# Substitutions in a minibinder against ribosomal protein uL6

The target is large ribosomal subunit protein uL6.

Target sequence: MSRIGKKAVAIPSGVQVTLAGQTVTVKGPKGQLSWTIADEVEVKQEGAELLLAPRVDTKRAKGMWGLSRTLVANMVHGVTVGFEESLELVGVGYRAAMKGTALSLQLGFSHDVDVAAPAGVTFAVPKQTEIKIAGIDKQAVGEIAAKIRRIRPPEPYKGKGVRYAGEKVRRKEGKKK

Starting binder sequence: DEEVHDFDYEDYEVFIIEYRGRYFMLLFDEDDDFIKMVYLGSREKFDRMVDLAERNVEKVVKEYLLQ

In silico complex, binder last:
């Protein structure tokens, strides 16, 4: 009961929110997103805030309240600032390049690997060993980042592969000394 | 059809859940008060956190949920 103030989501200037029943639509400078909030969660708009609260005092309703607030906050952030993930390529000869809007990856296979940008996602390659992935939908950005990493995940000896920026890669010392 | 993994650490309860294609970790205390939410950005990160919690829930709580 001690966190009443944490249930609000601020609506910044430049963002339009439409609340139709449980469905929240958020429109901002970078685009528009929509989500239907779980029935266990009460939602209403008061001025420049969206107020969320659990309808009942159960663990499930409290959990749905917390995740619903996070999802709405992510939509607001996505349509204003956007989300970005960065990947690093580690290994001799491993490199990325733009191929139109898609990526072309050299990852030590006998062929290049092409990756199409999903709808609402853009790629950038600021340098040959770095991929930036941007979009308004946090899940869409995260999923394509995971897909690219999975093409050649980091190996345990030299850490060669594709990793998230700042990822801790578990490494083993080689036994073939 | 939600996927839910439930772990206990001391007086905390940790849920690692999938809900409508989104992934979360939730922390509750002994009074069932909701303490922390971490949004997991992909199925891959969800799977990694479940595996870590099965081996070492203390690390999940201390490194990802409380700090």

Every structure and outcome here comes from computation rather than measurement.

## 1. Met37→Gln

Which way does Met37→Gln move predicted binding?

Neither way, so the starting design remains the running best. On strand 4, methionine rests against target Thr70. Glutamine, similar in length, keeps that contact and adds a hydrogen bond to it, without evident benefit.

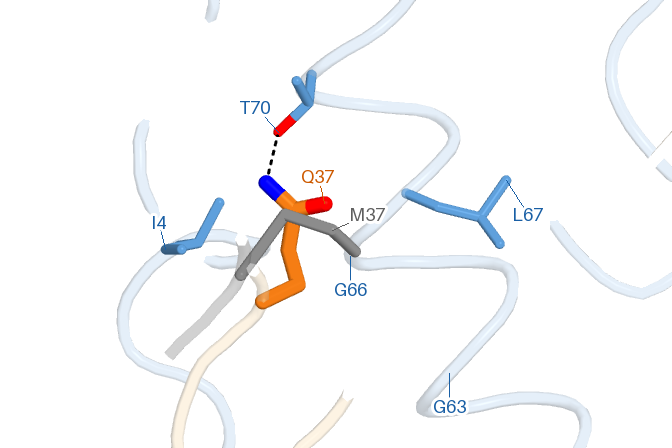
Met37→Gln near target Leu67 and Thr70, with the old side chain gray, the new one orange and target residues blue. The close-ups each come from a single predicted structure, whose polar contacts are dashed; the text counts only contacts that most of the models share.

## 2. Tyr39→His

Before ordering Tyr39→His, should we expect it to hurt binding?

Yes, predicted binding suffers. The strand 4 tyrosine lies against target Thr70 and Lys138 and hydrogen-bonds to Gln139. Histidine only touches Gln139, suggesting that its smaller ring cannot span this patch.

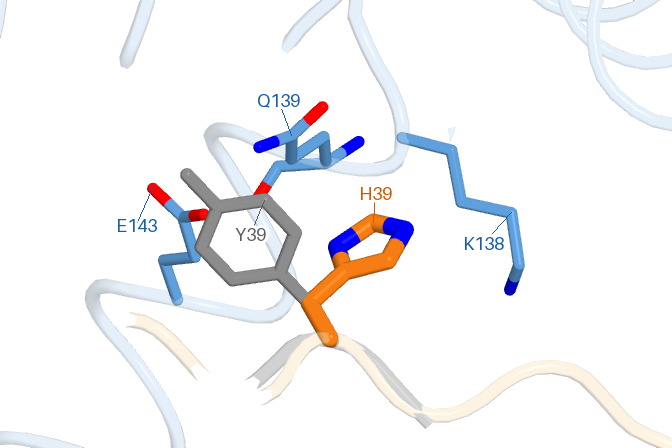
Tyr39→His near target Lys138, Gln139 and Glu143, with the old binder overlaid on the new pose.

## 3. Phe24→Val

Does Phe24→Val enhance binding?

No, modelled binding is unaltered. This strand 3 position keeps target Leu67 but loses Leu71. Binder Tyr39 gains a hydrogen bond to target Asn74, which may compensate.

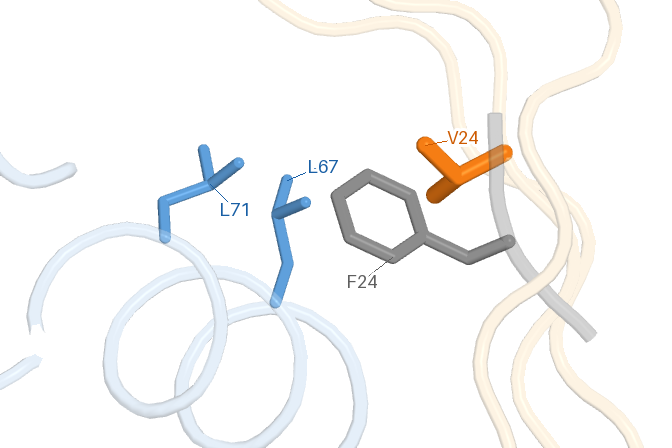
Phe24→Val beside target Leu67 and Leu71.

## 4. Arg20→Leu/Tyr39→His

If we introduce Arg20→Leu/Tyr39→His, does binding go down?

Yes, it is predicted to drop. Loop residue 20 still touches target Trp35 but loses its hydrogen bond to the Thr36 backbone. His39 contacts target Lys138 and Gln139 without tyrosine's hydrogen bond. Histidine is unfavorable alone, so leucine need not be responsible.

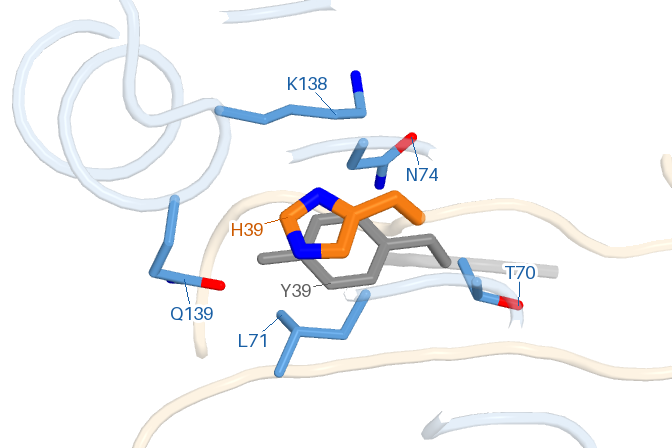
Tyr39→His among target Thr70, Asn74, Lys138 and Gln139.

## 5. Ile17→Lys/Lys45→Gly

Say we build in Ile17→Lys/Lys45→Gly: gain, loss or no real change?

A predicted loss. On strand 2, Lys17 reaches target Met64 but brings positive charge near Arg60. In the binder's helix, Gly45 gives up a salt bridge to target Glu85 and contact with Tyr164. The pose also shifts, and either substitution could be responsible.

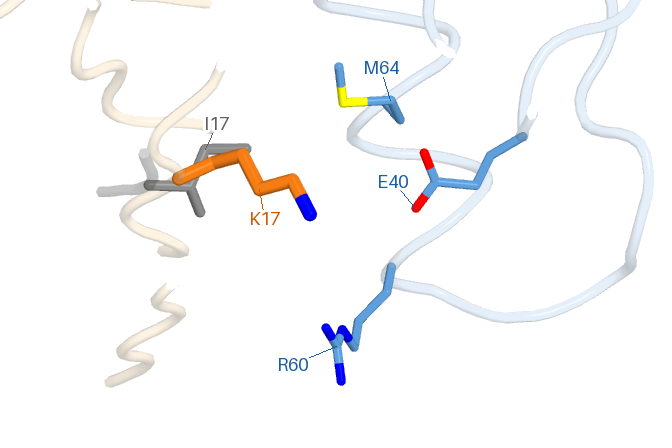
Ile17→Lys near target Glu40, Arg60 and Met64, with the old binder overlaid on the new pose.

## 6. Ile17→Ala

Is binding preserved, improved or reduced following Ile17→Ala?

Reduced, in the prediction. Isoleucine only grazes target Leu67, and alanine makes no lasting contact. So small a difference explains little, though isoleucine's hydrophobic bulk may support the binder's sheet.

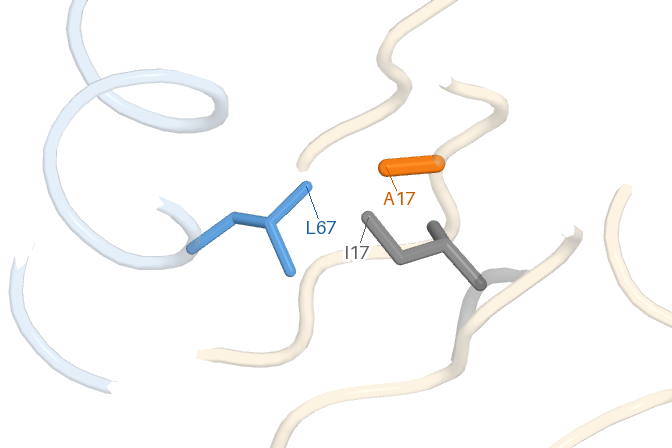
Ile17→Ala beside target Leu67.

## 7. Tyr19→Trp

In which direction does Tyr19→Trp shift computed binding?

Neither, and the starting design is still the running best. On strand 2, tryptophan retains target Trp35, Met64 and Leu67 and adds Ala38, but the larger ring brings no apparent advantage.

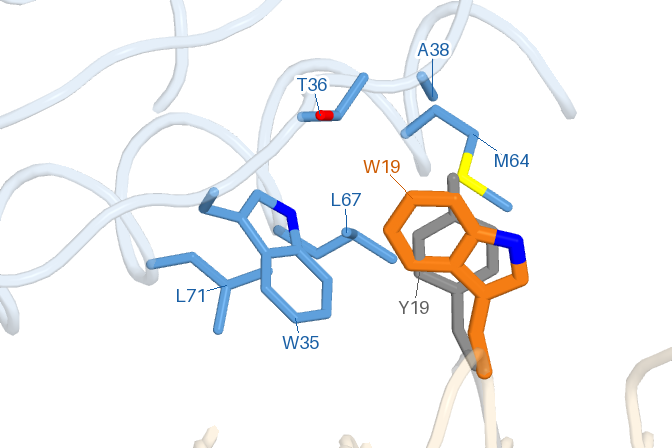
Tyr19→Trp among target Trp35, Ala38, Met64 and Leu67.

## 8. Arg43→Lys

Before ordering Arg43→Lys, should we expect it to hurt binding?

No, it is predicted to help, and this candidate becomes the running best. Arg43, in the binder's helix, makes a backbone hydrogen bond to target Glu143, whereas lysine has no stable contact. Binder Arg20 also loses its bond to target Thr36. These losses do not explain the gain.

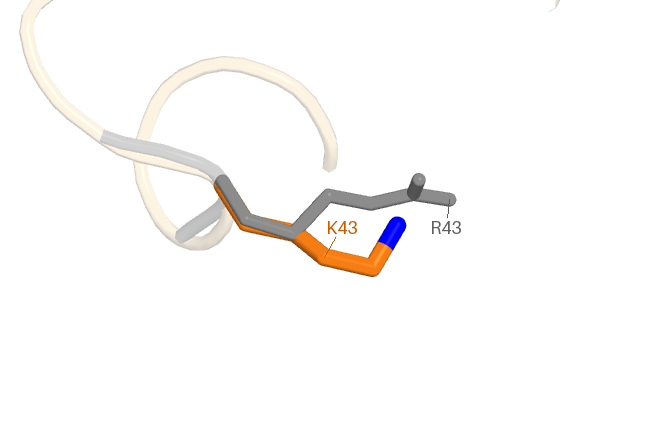
Arg43→Lys, with the old binder overlaid on the new pose and no target residue close enough to draw.

## 9. Tyr19→Leu

Does Tyr19→Leu strengthen binding?

No, predicted binding stays level. In the running best, tyrosine touches target Trp35, Ala38, Met64 and Leu67 and hydrogen-bonds to the Thr36 and Ala38 backbones. Leucine keeps only Trp35 and Met64, which may suffice, while binder Arg20 regains its bond to target Thr36.

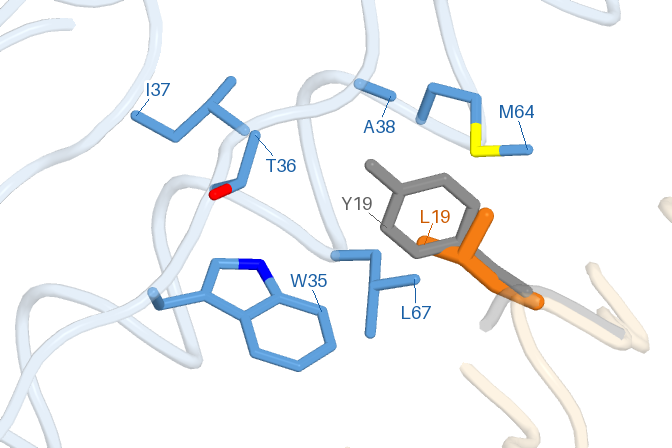
Tyr19→Leu among target Trp35, Thr36, Ala38 and Met64.

## 10. Leu26→Pro

If we introduce Leu26→Pro, does binding fall?

Yes, predicted binding drops sharply. Leucine on strand 3 sits against Gly66 and Leu67 of a target helix, and proline loses both. Lacking a backbone amide hydrogen, proline probably also disrupts strand pairing.

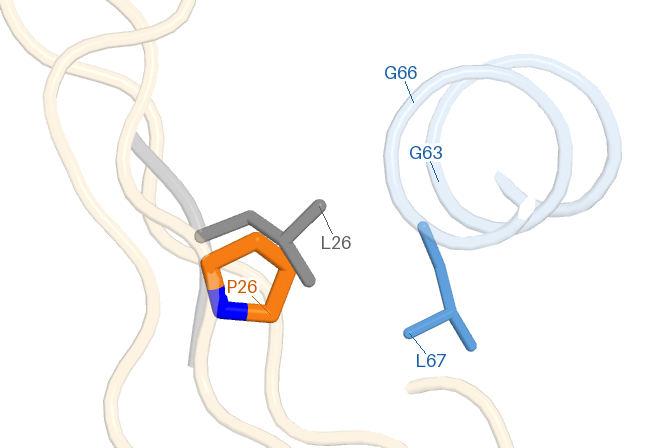
Leu26→Pro facing target Gly63, Gly66 and Leu67.

## 11. Glu13→Met/Tyr19→Val

Suppose we make Glu13→Met/Tyr19→Val: gain, loss or no real change?

No real change is predicted. On strand 2, Met13 touches target Lys62 but forfeits salt bridges to it and Lys59, while Val19 keeps target Trp35 and Met64. A new bridge from binder Asp6 to target Lys59 may offset the losses.

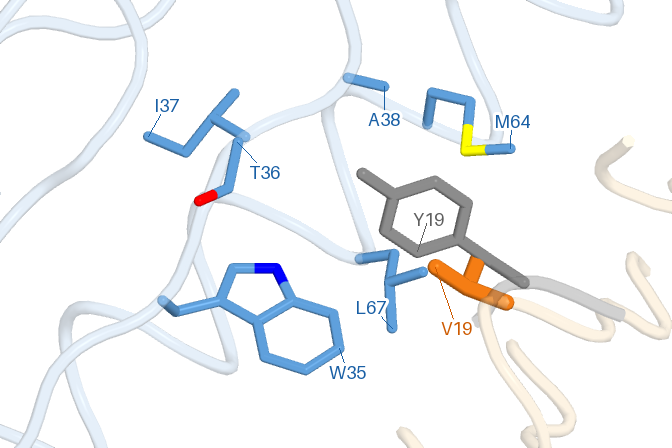
Tyr19→Val near target Trp35, Ala38 and Met64.

## 12. Arg20→Glu

Does Arg20→Glu leave binding preserved, improved or reduced?

Modelled binding is reduced. Both side chains lean on target Trp35, so the contacts offer no explanation. Negative charge may be less suitable in this binder loop.

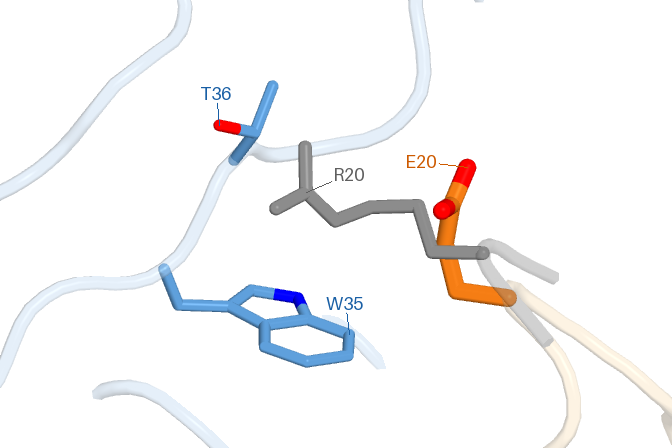
Arg20→Glu beside target Trp35 and Thr36.

## 13. Glu2→Gly/Asp32→Gly

Which way does Glu2→Gly/Asp32→Gly move predicted binding?

Neither way. Position 2 on strand 1 trades its salt bridge with target Arg60 for a backbone hydrogen bond and sheds a charge near the similarly negative Glu40. Loop position 32 loses its bridge to target Lys62 and its bond to the Arg3 backbone. These effects may be small or may cancel.

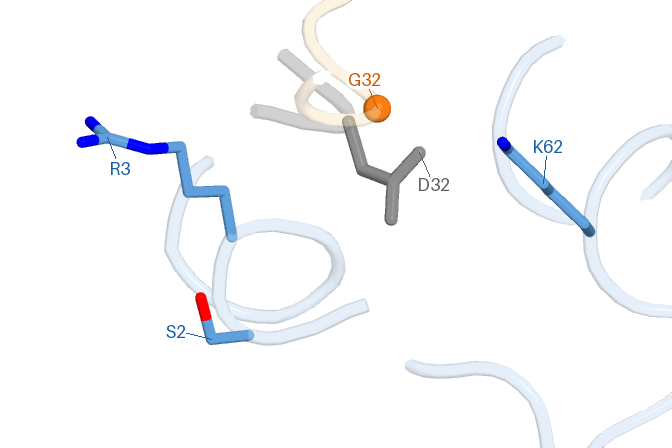
Asp32→Gly near target Ser2, Arg3 and Lys62.

## 14. Phe28→Gln

Before ordering Phe28→Gln, should we expect binding to suffer?

No, predicted binding improves, making this candidate the running best. On strand 3, phenylalanine presses against target Lys62, Trp65 and Gly66, whereas glutamine only skims that helix. Binder Met37 gains contact with target Leu71, though some other contacts disappear. Removing the ring may let the sheet settle more comfortably.

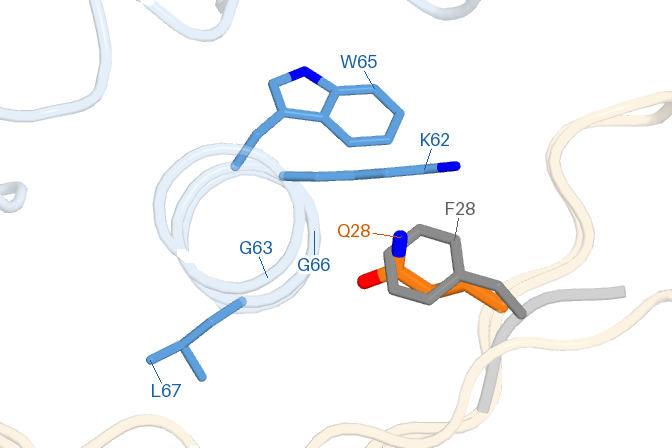
Phe28→Gln facing target Lys62, Trp65 and Gly66.

## 15. Asp8→Glu/Phe34→Val

Does Asp8→Glu/Phe34→Val enhance binding?

Yes, it enhances computed binding, and both substitutions join the running best. Glu8 on strand 1 keeps the salt bridge to target Lys59. Loop residue Val34 meets target Gly66, where phenylalanine has no lasting contact. Nearby, binder Asp31 gains a backbone hydrogen bond to target Lys7, and binder Asp32 gains one to target Arg69 plus a bridge to Arg3. Neither substitution can be credited alone.

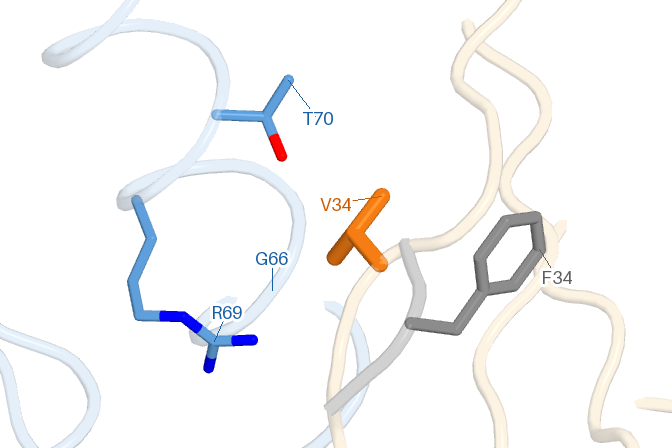
Phe34→Val near target Gly66, Arg69 and Thr70, with the old binder overlaid on the new pose.

## 16. Glu2→Gly

If we introduce Glu2→Gly alone, does binding go down?

No, it is predicted to hold steady. Glycine keeps the backbone hydrogen bond to target Arg60 but loses the salt bridge and the packing against Arg60 and Met64. Less repulsion from target Glu40 may compensate.

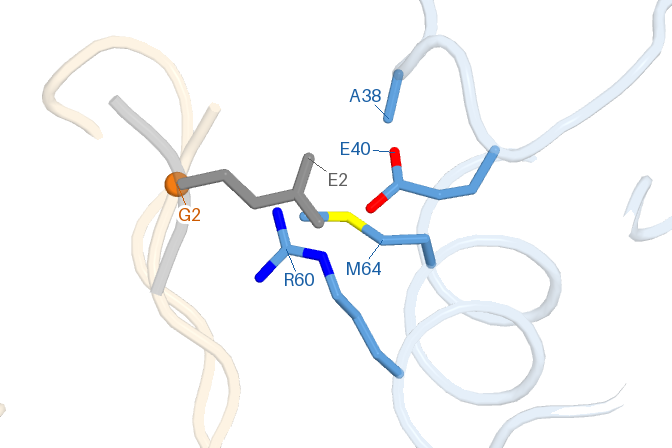
Glu2→Gly near target Glu40, Arg60 and Met64.

## 17. Leu26→Trp/Tyr39→Arg

Say we engineer Leu26→Trp/Tyr39→Arg: gain, loss or no real change?

A predicted loss. Trp26 keeps target Leu67 but exchanges Gly66 for Gly63. Arg39 gives up tyrosine's contacts with target Leu71 and Lys138 and its hydrogen bond to Asn74, reaching toward Gly142 and Glu143 instead. Added bulk at 26, the missing ring at 39 or both could be responsible.

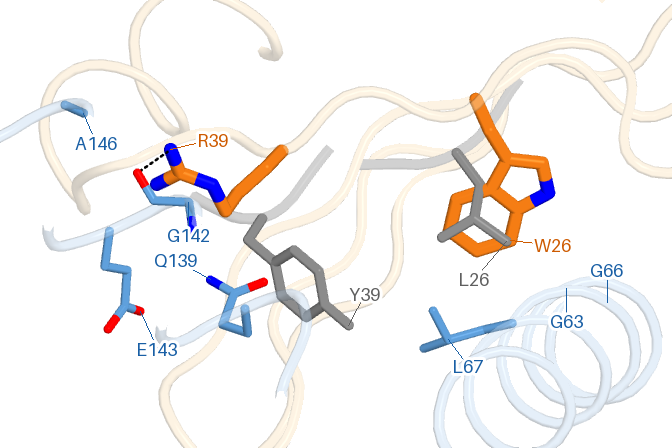
Leu26→Trp/Tyr39→Arg with target Gly63, Leu67, Gln139, Gly142 and Glu143.

## What uL6 wants from a binder

The best candidate carries Asp8→Glu/Phe28→Gln/Phe34→Val/Arg43→Lys. Its predicted binding is far better than the starting design's, and its interface is modelled with confidence.

Final sequence: DEEVHDFEYEDYEVFIIEYRGRYFMLLQDEDDDVIKMVYLGSKEKFDRMVDLAERNVEKVVKEYLLQ

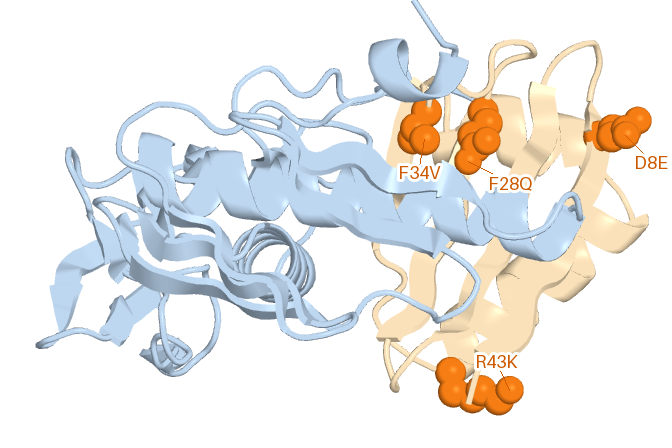
The final complex, with the target pale blue, the binder pale orange and side chains that differ from the start as orange spheres.

The predictions favor a sheet that lays hydrophobic side chains, notably binder Ile17 and Leu26, across the target helix around Gly63, Gly66 and Leu67. They also favor tyrosine at binder position 39, which combines packing against target Leu71, Lys138 and Gln139 with a hydrogen bond to Asn74. Around this core, acidic binder residues 8, 13, 32 and 33 pair with the target's basic Lys59, Lys62, Arg3 and Lys7, although not every bridge appears essential.

More contact is not always better. In the binder, glutamine is preferred to phenylalanine at 28, Val34 is favored together with Glu8, and lysine is preferred at 43 for unclear reasons. Position 19 accepts hydrophobic side chains of varied size, while 2 tolerates glycine, 24 valine and 37 glutamine.

The predictions argue most strongly against proline at binder position 26, and also against alanine at 17, glutamate at 20 and histidine at 39. Lys17, Trp26 and Arg39 are suspect too, but only on the evidence of paired substitutions.